The site on ribosome maturation factor RimM poses a problem of mixed chemistry. Nonpolar side chains on its strands and loops lie among acidic and basic ones, so a binder must cover greasy surface without leaving buried charges unpaired. The binder here is a nanobody, and both chains are numbered sequentially. All structures and outcomes are computed, so each change in binding is a prediction and not a measurement.

Target sequence: MSDLICVGSVAGSFGVRGEVRLKSFCAVPEDIEMYSPLTDESGTARYPIVLTRAIKNGFAAHLGGVETKEEADALKGLRLYTQRDRLPSLPDDEFYHTDLIGLEVFDTGGTLLGKVISVQNHGAADLLEIGGAGLKSPVLLPFTQAAVPTVDLEQRRIVADPPEGLF

Starting nanobody: QVQLVESGGGLVQAGGSLRLSCAASGSDFSFFYMGWYRQAPGKQREVVATSFEGFPPFYADSVKGRFTISRDNDKNTVDLQMNNLKPEDTADYYCRAISQGTRHGPRKYWGQGTQVTVSS

A model of the two together, with the target as the first chain:
């Protein structure tokens, strides 16, 4: 049994020299670099990483051994793992709504998106109402593992991977 | 307490060379990740070159072919050979290291920096 935890994914190439668009699910998104080298799900392929700059909803990053756009494109969708015991804490899967209010919400590249101002349920699923941080009006973010990969109550942070265009 | 100490900075004419060195002291830690960053006045800090234990190094596009990173694990040092220097290479240069896992997880370390000035 593997005790590996997914901490990010490759969203595609960045530029033409083999950098990737990297999404971080770490509670402090830039900390993904500290867990280098990362692995694939099997734990056999190993990737040292270097973050080169923050971009919208991610980072431009170098993955060791990836030198061309074609190589970077081939990794689109790759999920990246580290050992559970290297992480300072793990997000819980169940949360009281009152514990979520006031948490800062960051995208997978560490950009502040806002704060949770309420949790709503108008149907089959919960929605996080996100406000502040220069938003013109509150944004409703689906509270799913896909859109909210990380909730860290100890660090008082949420990491979001929002649907395109929502922010 | 781990300390990173940079040396080798200074004033050099365009086209010249400098060698920066960074020594880590205060621990028997091995470091998977040792590298160099720079920050020019009014700009954000950027990665220049990174050495990974057991992997080929990384170089920023702006320095490929001109800079070479090398590492001596016995001395816990990382050096940056900078050739064909340009005025745009003028910056404070910082050493960075990331320890491998301790009981508190990996930790980031930064040096105090060394100034490189490239005159035209």
């Amino acid at each position: 049994m593997s005790d590996l935890i997914c901490v990010g994914s490759v969203a595609g190439s960045f530029g033409v020299r083999g950098e990737v668009r990297l999404k971080s699910f770490c509670a402090v998104p830039e900390d993904i670099e500290m867990y280098s080298p990362l692995t694939d799900e099997s734990g056999t392929a190993r990737y040292p990483i270097v973050l080169t700059r923050a971009i919208k909803n991610g980072f431009a990053a170098h993955l060791g051994g990836v030198e061309t756009k074609e190589e970077a494109d081939a990794l689109k969708g790759l999920r990246l793992y580290t050992q559970r015991d290297r992480l300072p804490s793990l997000p819980d899967d169940e949360f009281y709504h009152t514990d979520l209010i006031g948490l800062e919400v960051f995208d997978t590249g560490g950009t502040l998106l806002g704060k949770v101002i309420s949790v709503q349920n108008h149907g089959a699923a919960d929605l996080l109402e996100i406000g502040g941080a220069g938003l013109k009006s509150p944004v409703l973010l689906p509270f799913t593992q896909a859109a909210v990969p990380t909730v860290d109550l100890e660090q008082r942070r949420i990491v979001a991977d929002p649907p395109e265009g929502l922010f | 307490q781990v300390q990173l100490v940079e040396s080798g900075g200074g004033l050099v004419q365009a086209g010249g060379s400098l060698r920066l060195s960074c020594a880590a002291s205060g621990s028997d830690f091995s470091f998977f990740y040792m590298g160099w960053y720079r920050q020019a006045p009014g700009k954000q800090r950027e990665v220049v070159a990174t050495s990974f234990e057991g992997f080929p190094p990384f170089y920023a596009d702006s320095v490929k072919g001109r800079f070479t990173i090398s590492r001596d694990n016995d001395k816990n040092t990382v050096d940056l050979q900078m050739n064909n220097l340009k005025p745009e290479d003028t910056a404070d240069y910082y050493c960075r290291a990331i320890s491998q896992g301790t009981r508190h997880g990996p930790r980031k370390y930064w040096g105090q920096g060394t100034q490189v000035t490239v005159s035209s």

At the start, the binder's Phe32 (CDR1) and Phe52, Phe55 and Phe58 (CDR2) cover the target surface around Pro48 and Val50. In CDR3, Arg96 and Lys108 form salt bridges with the target's Glu33 and Asp31. This design is the first lead, and each mutant is made from and compared with the current lead.

## Mutant 1: F58Y/R103P/H104Y/K108R

Phe58 rests on the target's Val50 and His62, while Lys108 pairs with its Asp31 and leans on Met34. Arg103 and His104 in CDR3 have no stable partner. The mutant comes out ahead in the prediction and becomes the current lead. Tyr58 and Arg108 keep their predecessors' contacts, Pro103 and Tyr104 add none, and the binder's Thr50 eases away from Val50. The contacts do not explain the gain.

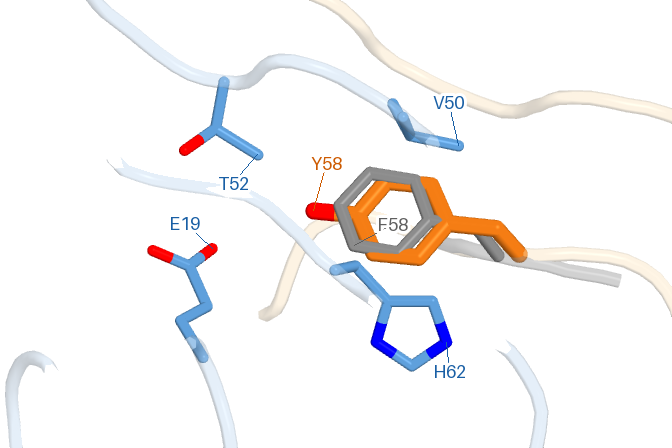
F58Y near the target's Glu19, Val50, Thr52 and His62, with the old side chain gray, the new one orange and target residues blue. In every panel, a dashed line is a polar contact in that particular model; the discussion ignores those that don't recur across predictions.

## Mutant 2: T50L/F52I/I98K

In CDR2, Thr50 grazes the target's Val50, and Phe52 covers Pro48 and Val50. Ile98 in CDR3 lies against the target's Met34. The prediction puts this mutant far behind, with no reliable binding geometry. Losing a broad ring and placing a charge beside methionine are both plausible costs.

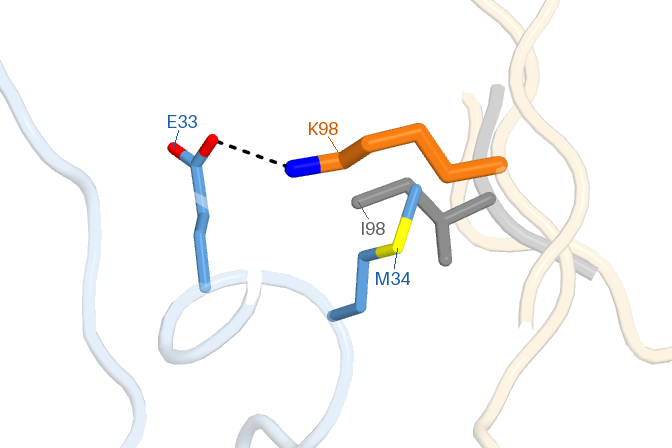
I98K beside the target's Glu33 and Met34.

## Mutant 3: Y33Q/G101Y

Tyr33 in CDR1 touches and hydrogen-bonds to the target's Glu33, whereas Gly101 in CDR3 makes no lasting contact. This pair comes out ahead in the prediction, and both mutations carry forward. Gln33 only brushes the target's Glu33, Ser36 and Ile49, and Tyr101 has no settled partner in this model. The tyrosine's hydrogen bond is evidently dispensable, but the source of the gain is unclear.

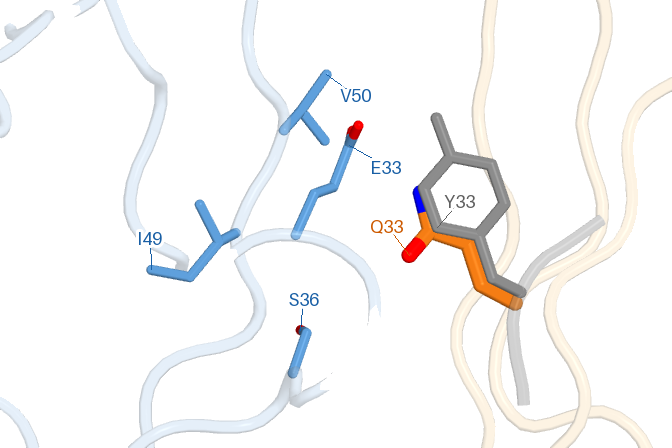
Y33Q among the target's Glu33, Ser36, Ile49 and Val50.

## Mutant 4: F55Q/G105Q/R108H

Phe55 contacts the target's Pro37, Arg46 and Pro48, and Gly105 in CDR3 skims its Arg86. Arg108, still against Met34, now hydrogen-bonds to the target's Glu30 backbone. The mutant falls far behind in the prediction and cannot be placed with confidence. Glutamine lacks the ring that covers the prolines, and histidine is shorter than arginine and mostly neutral, so either change may contribute.

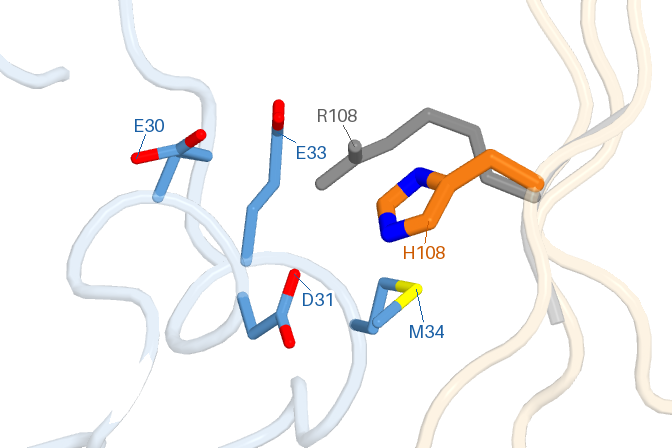
R108H, overlaid on the lead's pose, near the target's Glu30, Asp31, Glu33 and Met34.

## Mutant 5: T50N/R108K

Thr50 makes marginal contact with the target's Val50, and Arg108 reaches its Glu30 backbone and Met34. In the prediction, the double mutant comes out behind. Asn50 sits more fully against Val50, while Lys108 keeps Met34 but loses the hydrogen bond. Arginine's wider array of donors may suit this acidic stretch better, though the two mutations are not separated here.

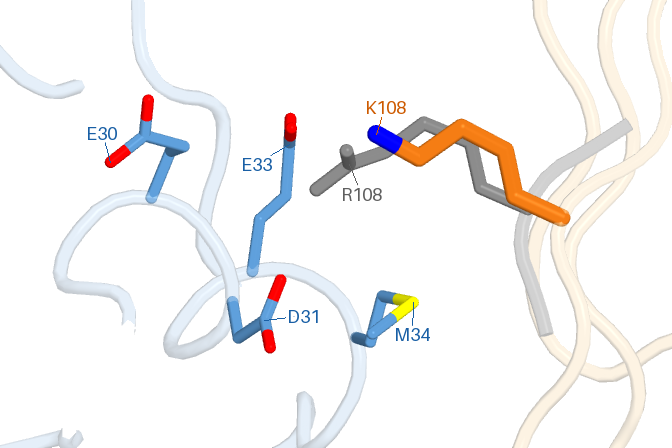
R108K near the target's Glu30, Asp31, Glu33 and Met34.

## Mutant 6: Q33S/F52M/Q100Y/R108L

Gln33 lightly touches the target's Glu33, Ser36 and Ile49, and Gln100 in CDR3 brushes its Arg86. Phe52 covers Pro48 and Val50, and Arg108 holds the Glu30 backbone and Met34. The predicted result leaves the mutant far behind. Ser33 and Tyr100 find no partners, Met52 retains both contacts, and Leu108 keeps only Met34. The binder's Tyr101 gains the target's Asp85 and Arg86, but Phe55 loses Arg46. Nonpolar contact alone may be too little at position 108.

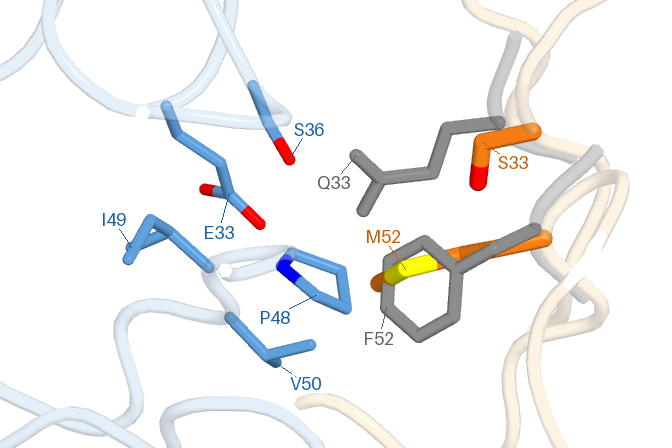
F52M and Q33S beside the target's Glu33, Ser36, Pro48, Ile49 and Val50.

## Mutant 7: F55L/G105I/R108Y

Phe55 spans the target's Pro37, Arg46 and Pro48, Gly105 lies just within reach of Arg86, and Arg108 meets Glu30 and Met34. This combination also comes out far behind in the prediction. The binder shifts: Leu55 touches Pro48 and Gly64, Ile105 is unengaged, and Phe32 loses the target's Ser36 and Pro37. Tyr108 preserves both of arginine's contacts, so the loss may reflect the missing charge or the disturbed aromatic cluster.

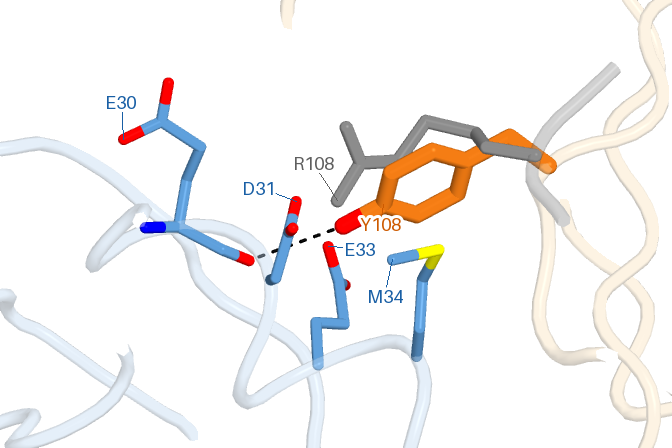
R108Y near the target's Glu30, Asp31, Glu33 and Met34.

## Mutant 8: F52W/F55E/Y58L

These CDR2 rings together cover the target's Pro37, Arg46, Pro48, Val50 and His62. With all three replaced, the mutant lands far behind in the prediction, and no dependable complex emerges. Tryptophan may crowd the surface, leucine offers less area, and glutamate brings charge to a proline-rich patch despite the nearby Arg46.

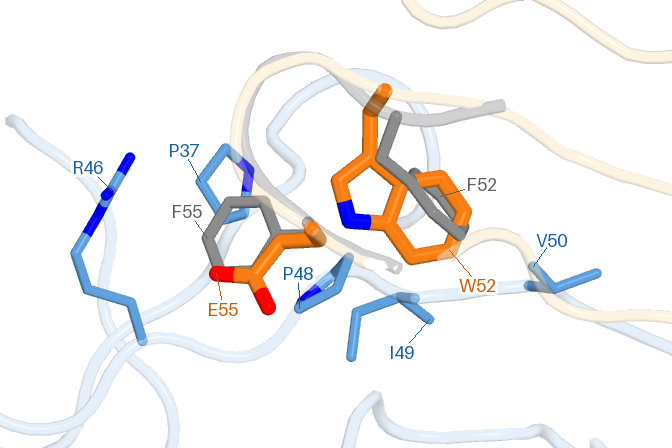
F52W and F55E, overlaid on the lead's pose, near the target's Pro37, Arg46, Pro48, Ile49 and Val50.

## Mutant 9: S30G/T102Y

Neither Ser30 in CDR1 nor Thr102 in CDR3 touches the target consistently. The mutant comes out about level in the prediction, so the current lead stays. Gly30 remains free, and Tyr102 reaches the target's Asp85. An added contact at the rim, probably still exposed to water, need not bring a net gain.

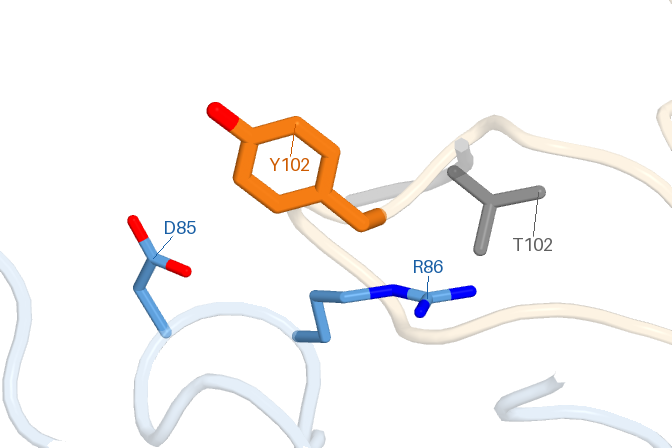
T102Y beside the target's Asp85 and Arg86.

## Mutant 10: R96K/Q100L/Y104G/R108S

Within CDR3, Arg96 forms a salt bridge with the target's Glu33, and Arg108 contacts Glu30 and Met34. Gln100 and Tyr104 graze the target's Arg86 and Pro88, respectively. The prediction places the mutant far behind and gives no trustworthy pose. Removing both arginines probably weakens the hold on the acidic patch, and glycine may also loosen the loop.

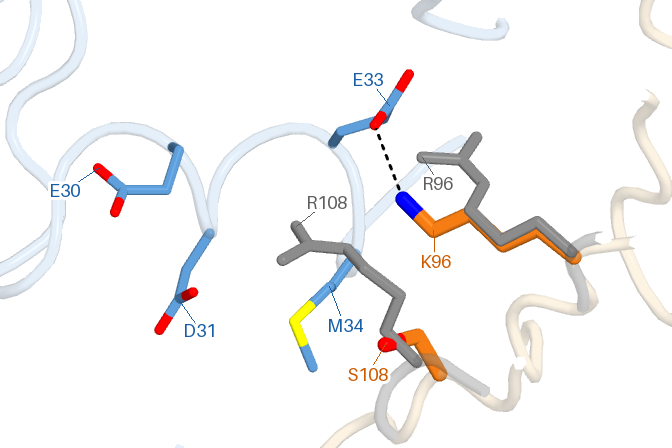
R108S and R96K near the target's Glu30, Asp31, Glu33 and Met34.

## Mutant 11: T50N/S99P/G105D

Thr50 and Gly105 touch the target only faintly, at Val50 and Arg86, and Ser99 in CDR3 has no regular partner. Here the mutant comes out ahead in the prediction, and all three mutations enter the current lead. Asn50 settles against Val50, Pro99 grazes Arg86, and Asp105 grazes Met34.

Other residues change too. Gln33 now hydrogen-bonds to the target's Ser36 and Ile49 backbone, and framework Tyr37 to its Glu33. Phe55 gives up the target's Pro37, and Pro106 gives up Met34 and Tyr35. Proline may help by restricting CDR3, but no mutation is isolated. T50N also appears in mutant 5, so it does not ensure a gain.

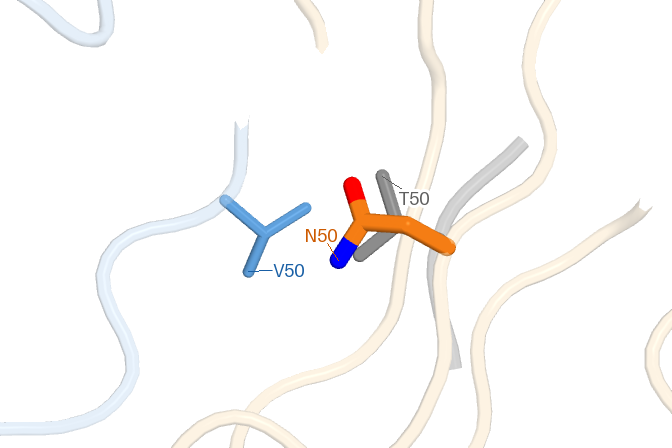
T50N beside the target's Val50.

## Mutant 12: I98Q/Y101L/R108L

In the new lead, Ile98 lies against the target's Glu33 and Met34. Tyr101 contacts Gln83, Asp85 and Arg86, with a hydrogen bond to Asp85, and Arg108 pairs with Asp31 while touching Met34. The mutant trails far behind in the prediction, and its placement is uncertain. Each mutation removes a distinct feature (a nonpolar side chain, a hydrogen-bonding ring or a charge), and any could matter.

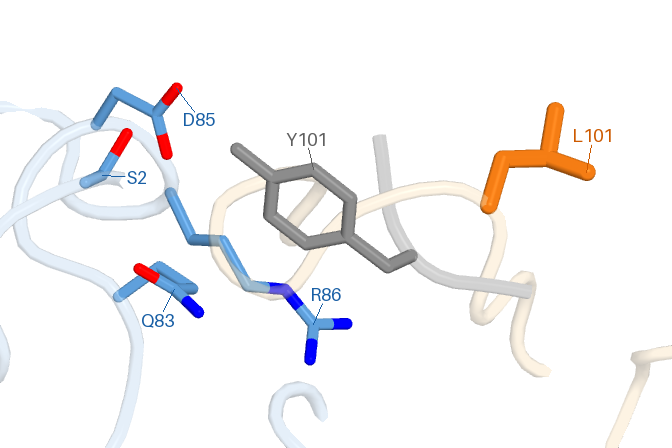
Y101L, overlaid on the lead's pose, near the target's Ser2, Gln83, Asp85 and Arg86.

## Mutant 13: F32Y/Y58F/Y101F

Phe32 sits on the target's Ser36, Pro37 and Pro48, Tyr58 on Val50 and His62, and Tyr101 on Gln83, Asp85 and Arg86. Though only hydroxyl groups change, the mutant comes out behind in the prediction. Tyr32 retains just Pro37, while Phe58 adds the target's Thr52 and Phe55 adds Gly64. Phe101 disengages, and the binder's Tyr104 loses Arg86, Leu87 and a backbone hydrogen bond with Asp85. The Tyr101 hydroxyl may therefore anchor this part of CDR3, although the poorer fit at position 32 could also account for the result.

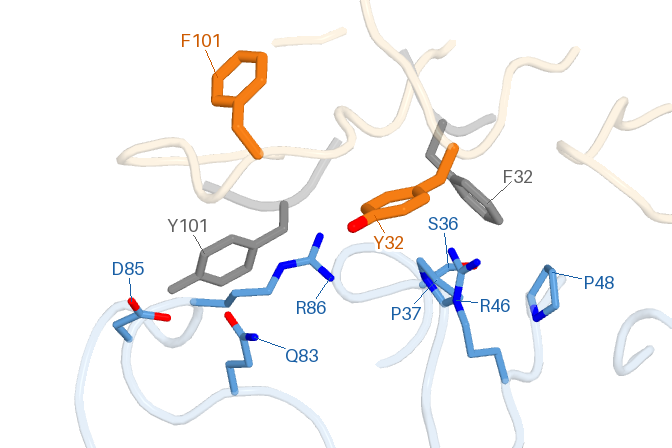
F32Y and Y101F with the target's Ser36, Pro37, Arg46, Pro48, Gln83, Asp85 and Arg86.

## Mutant 14: F32Y/Q33N/F52G/Y58N

Phe32, Phe52 and Tyr58 cover the target's Ser36, Pro37, Pro48, Val50 and His62, and Gln33 bonds to Ser36 and the Ile49 backbone. This set finishes far behind in the prediction, without a credible docked structure. Removing two rings probably uncovers Val50, and asparagine may be too short to reproduce the bonds of Gln33.

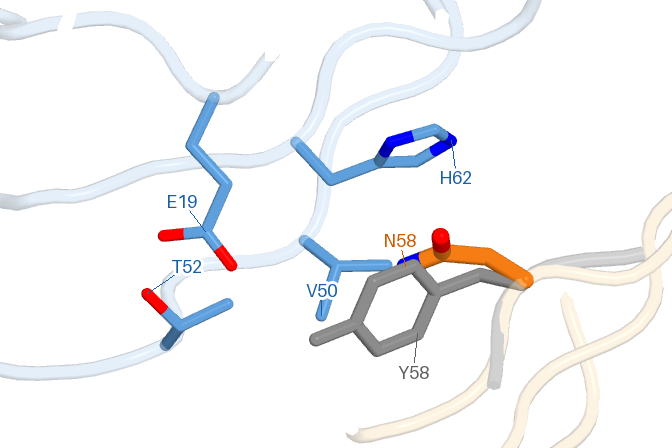
Y58N, overlaid on the lead's pose, near the target's Glu19, Val50, Thr52 and His62.

## Mutant 15: F32S/Q33M

In CDR1, Phe32 rests on the target's Ser36, Pro37 and Pro48, next to the hydrogen bonds from Gln33 to Ser36 and Ile49. The prediction puts this mutant behind the current lead. Ser32 bonds to the Ser36 backbone, Met33 has no stable contact, and the binder moves. Pro106 regains the target's Met34, but Val47, Asn50 and Phe52 lose its Thr52, Val50 and His62, respectively. One new hydrogen bond apparently cannot replace a ring and an amide.

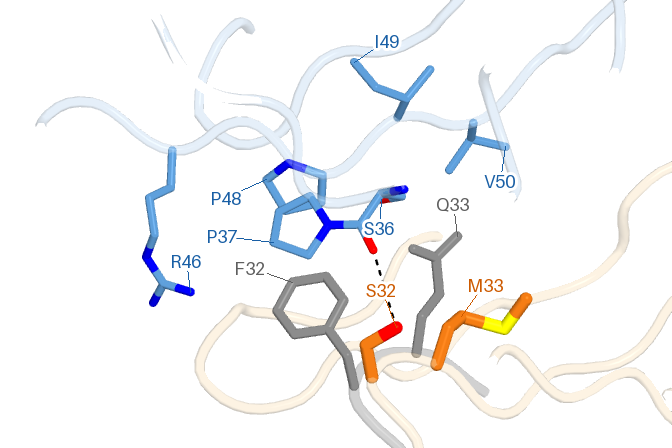
F32S and Q33M near the target's Ser36, Pro37, Arg46, Pro48, Ile49 and Val50.

## Mutant 16: N50Q/F55Y/Y58I/R107I

Asn50 touches the target's Val50, Phe55 its Arg46 and Pro48, and Tyr58 its Val50 and His62. Arg107 in CDR3 brushes Met34. The mutant comes out far behind in the prediction, with no well-defined pose. Altering three CDR2 side chains may spoil a close fit, but no single cause can be assigned.

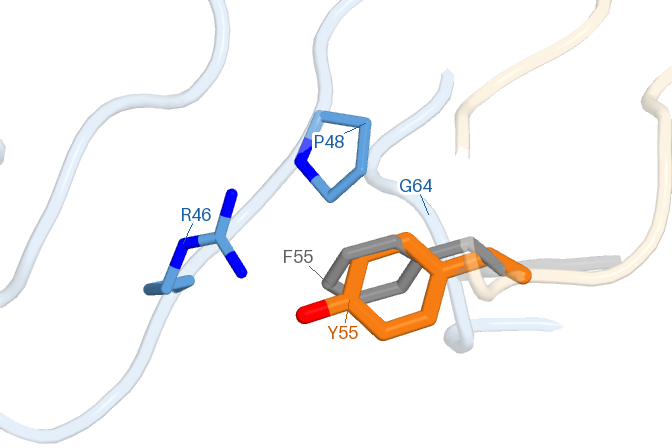
F55Y, overlaid on the lead's pose, near the target's Arg46, Pro48 and Gly64.

## The resulting design

Mutant 11 is the best design overall. It carries Y33Q/T50N/F58Y/S99P/G101Y/R103P/H104Y/G105D/K108R, comes out far ahead of the start in the prediction, and has a confidently modelled interface.

Final nanobody: QVQLVESGGGLVQAGGSLRLSCAASGSDFSFFQMGWYRQAPGKQREVVANSFEGFPPYYADSVKGRFTISRDNDKNTVDLQMNNLKPEDTADYYCRAIPQYTPYDPRRYWGQGTQVTVSS

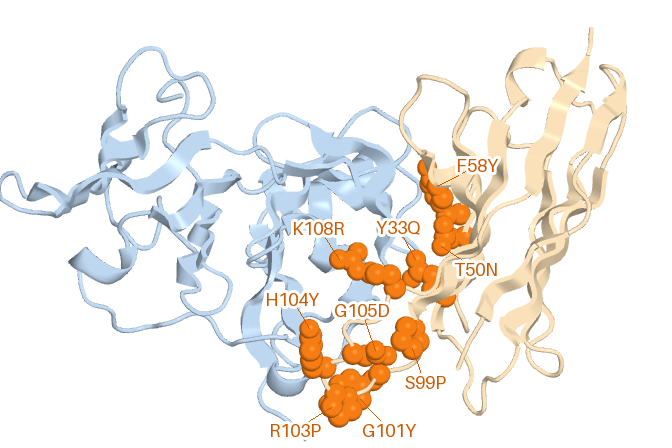
The final complex, with the target pale blue, the binder pale orange and side chains that differ from the start shown as orange spheres.

## What the predictions favor

Because mutations were made in groups, these preferences are inferences. The predictions favor aromatic cover for the target's Pro37, Pro48, Val50 and His62, supplied by the binder's Phe32, Phe52, Phe55 and Tyr58. Beside them, Gln33 offers an amide to the target's Ser36 and Ile49 backbone, and Asn50 fits against Val50. Framework residues Tyr37, Val47 and Asp61 also contact the target but were never varied.

The target's Asp31 and Glu33 appear to want long, positive partners, here Arg108 and Arg96, with nonpolar Ile98 against neighboring Met34. The target's stretch from Gln83 to Pro88 suits Tyr101 and Tyr104, which combine ring contacts with hydrogen bonds to Asp85.

The changes to avoid are stripping the CDR1 and CDR2 rings, removing the charge at position 108, and making position 98 polar. Even a hydroxyl added at position 32 or removed at 101 deserves caution, since every mutant with such a change comes out behind in the prediction.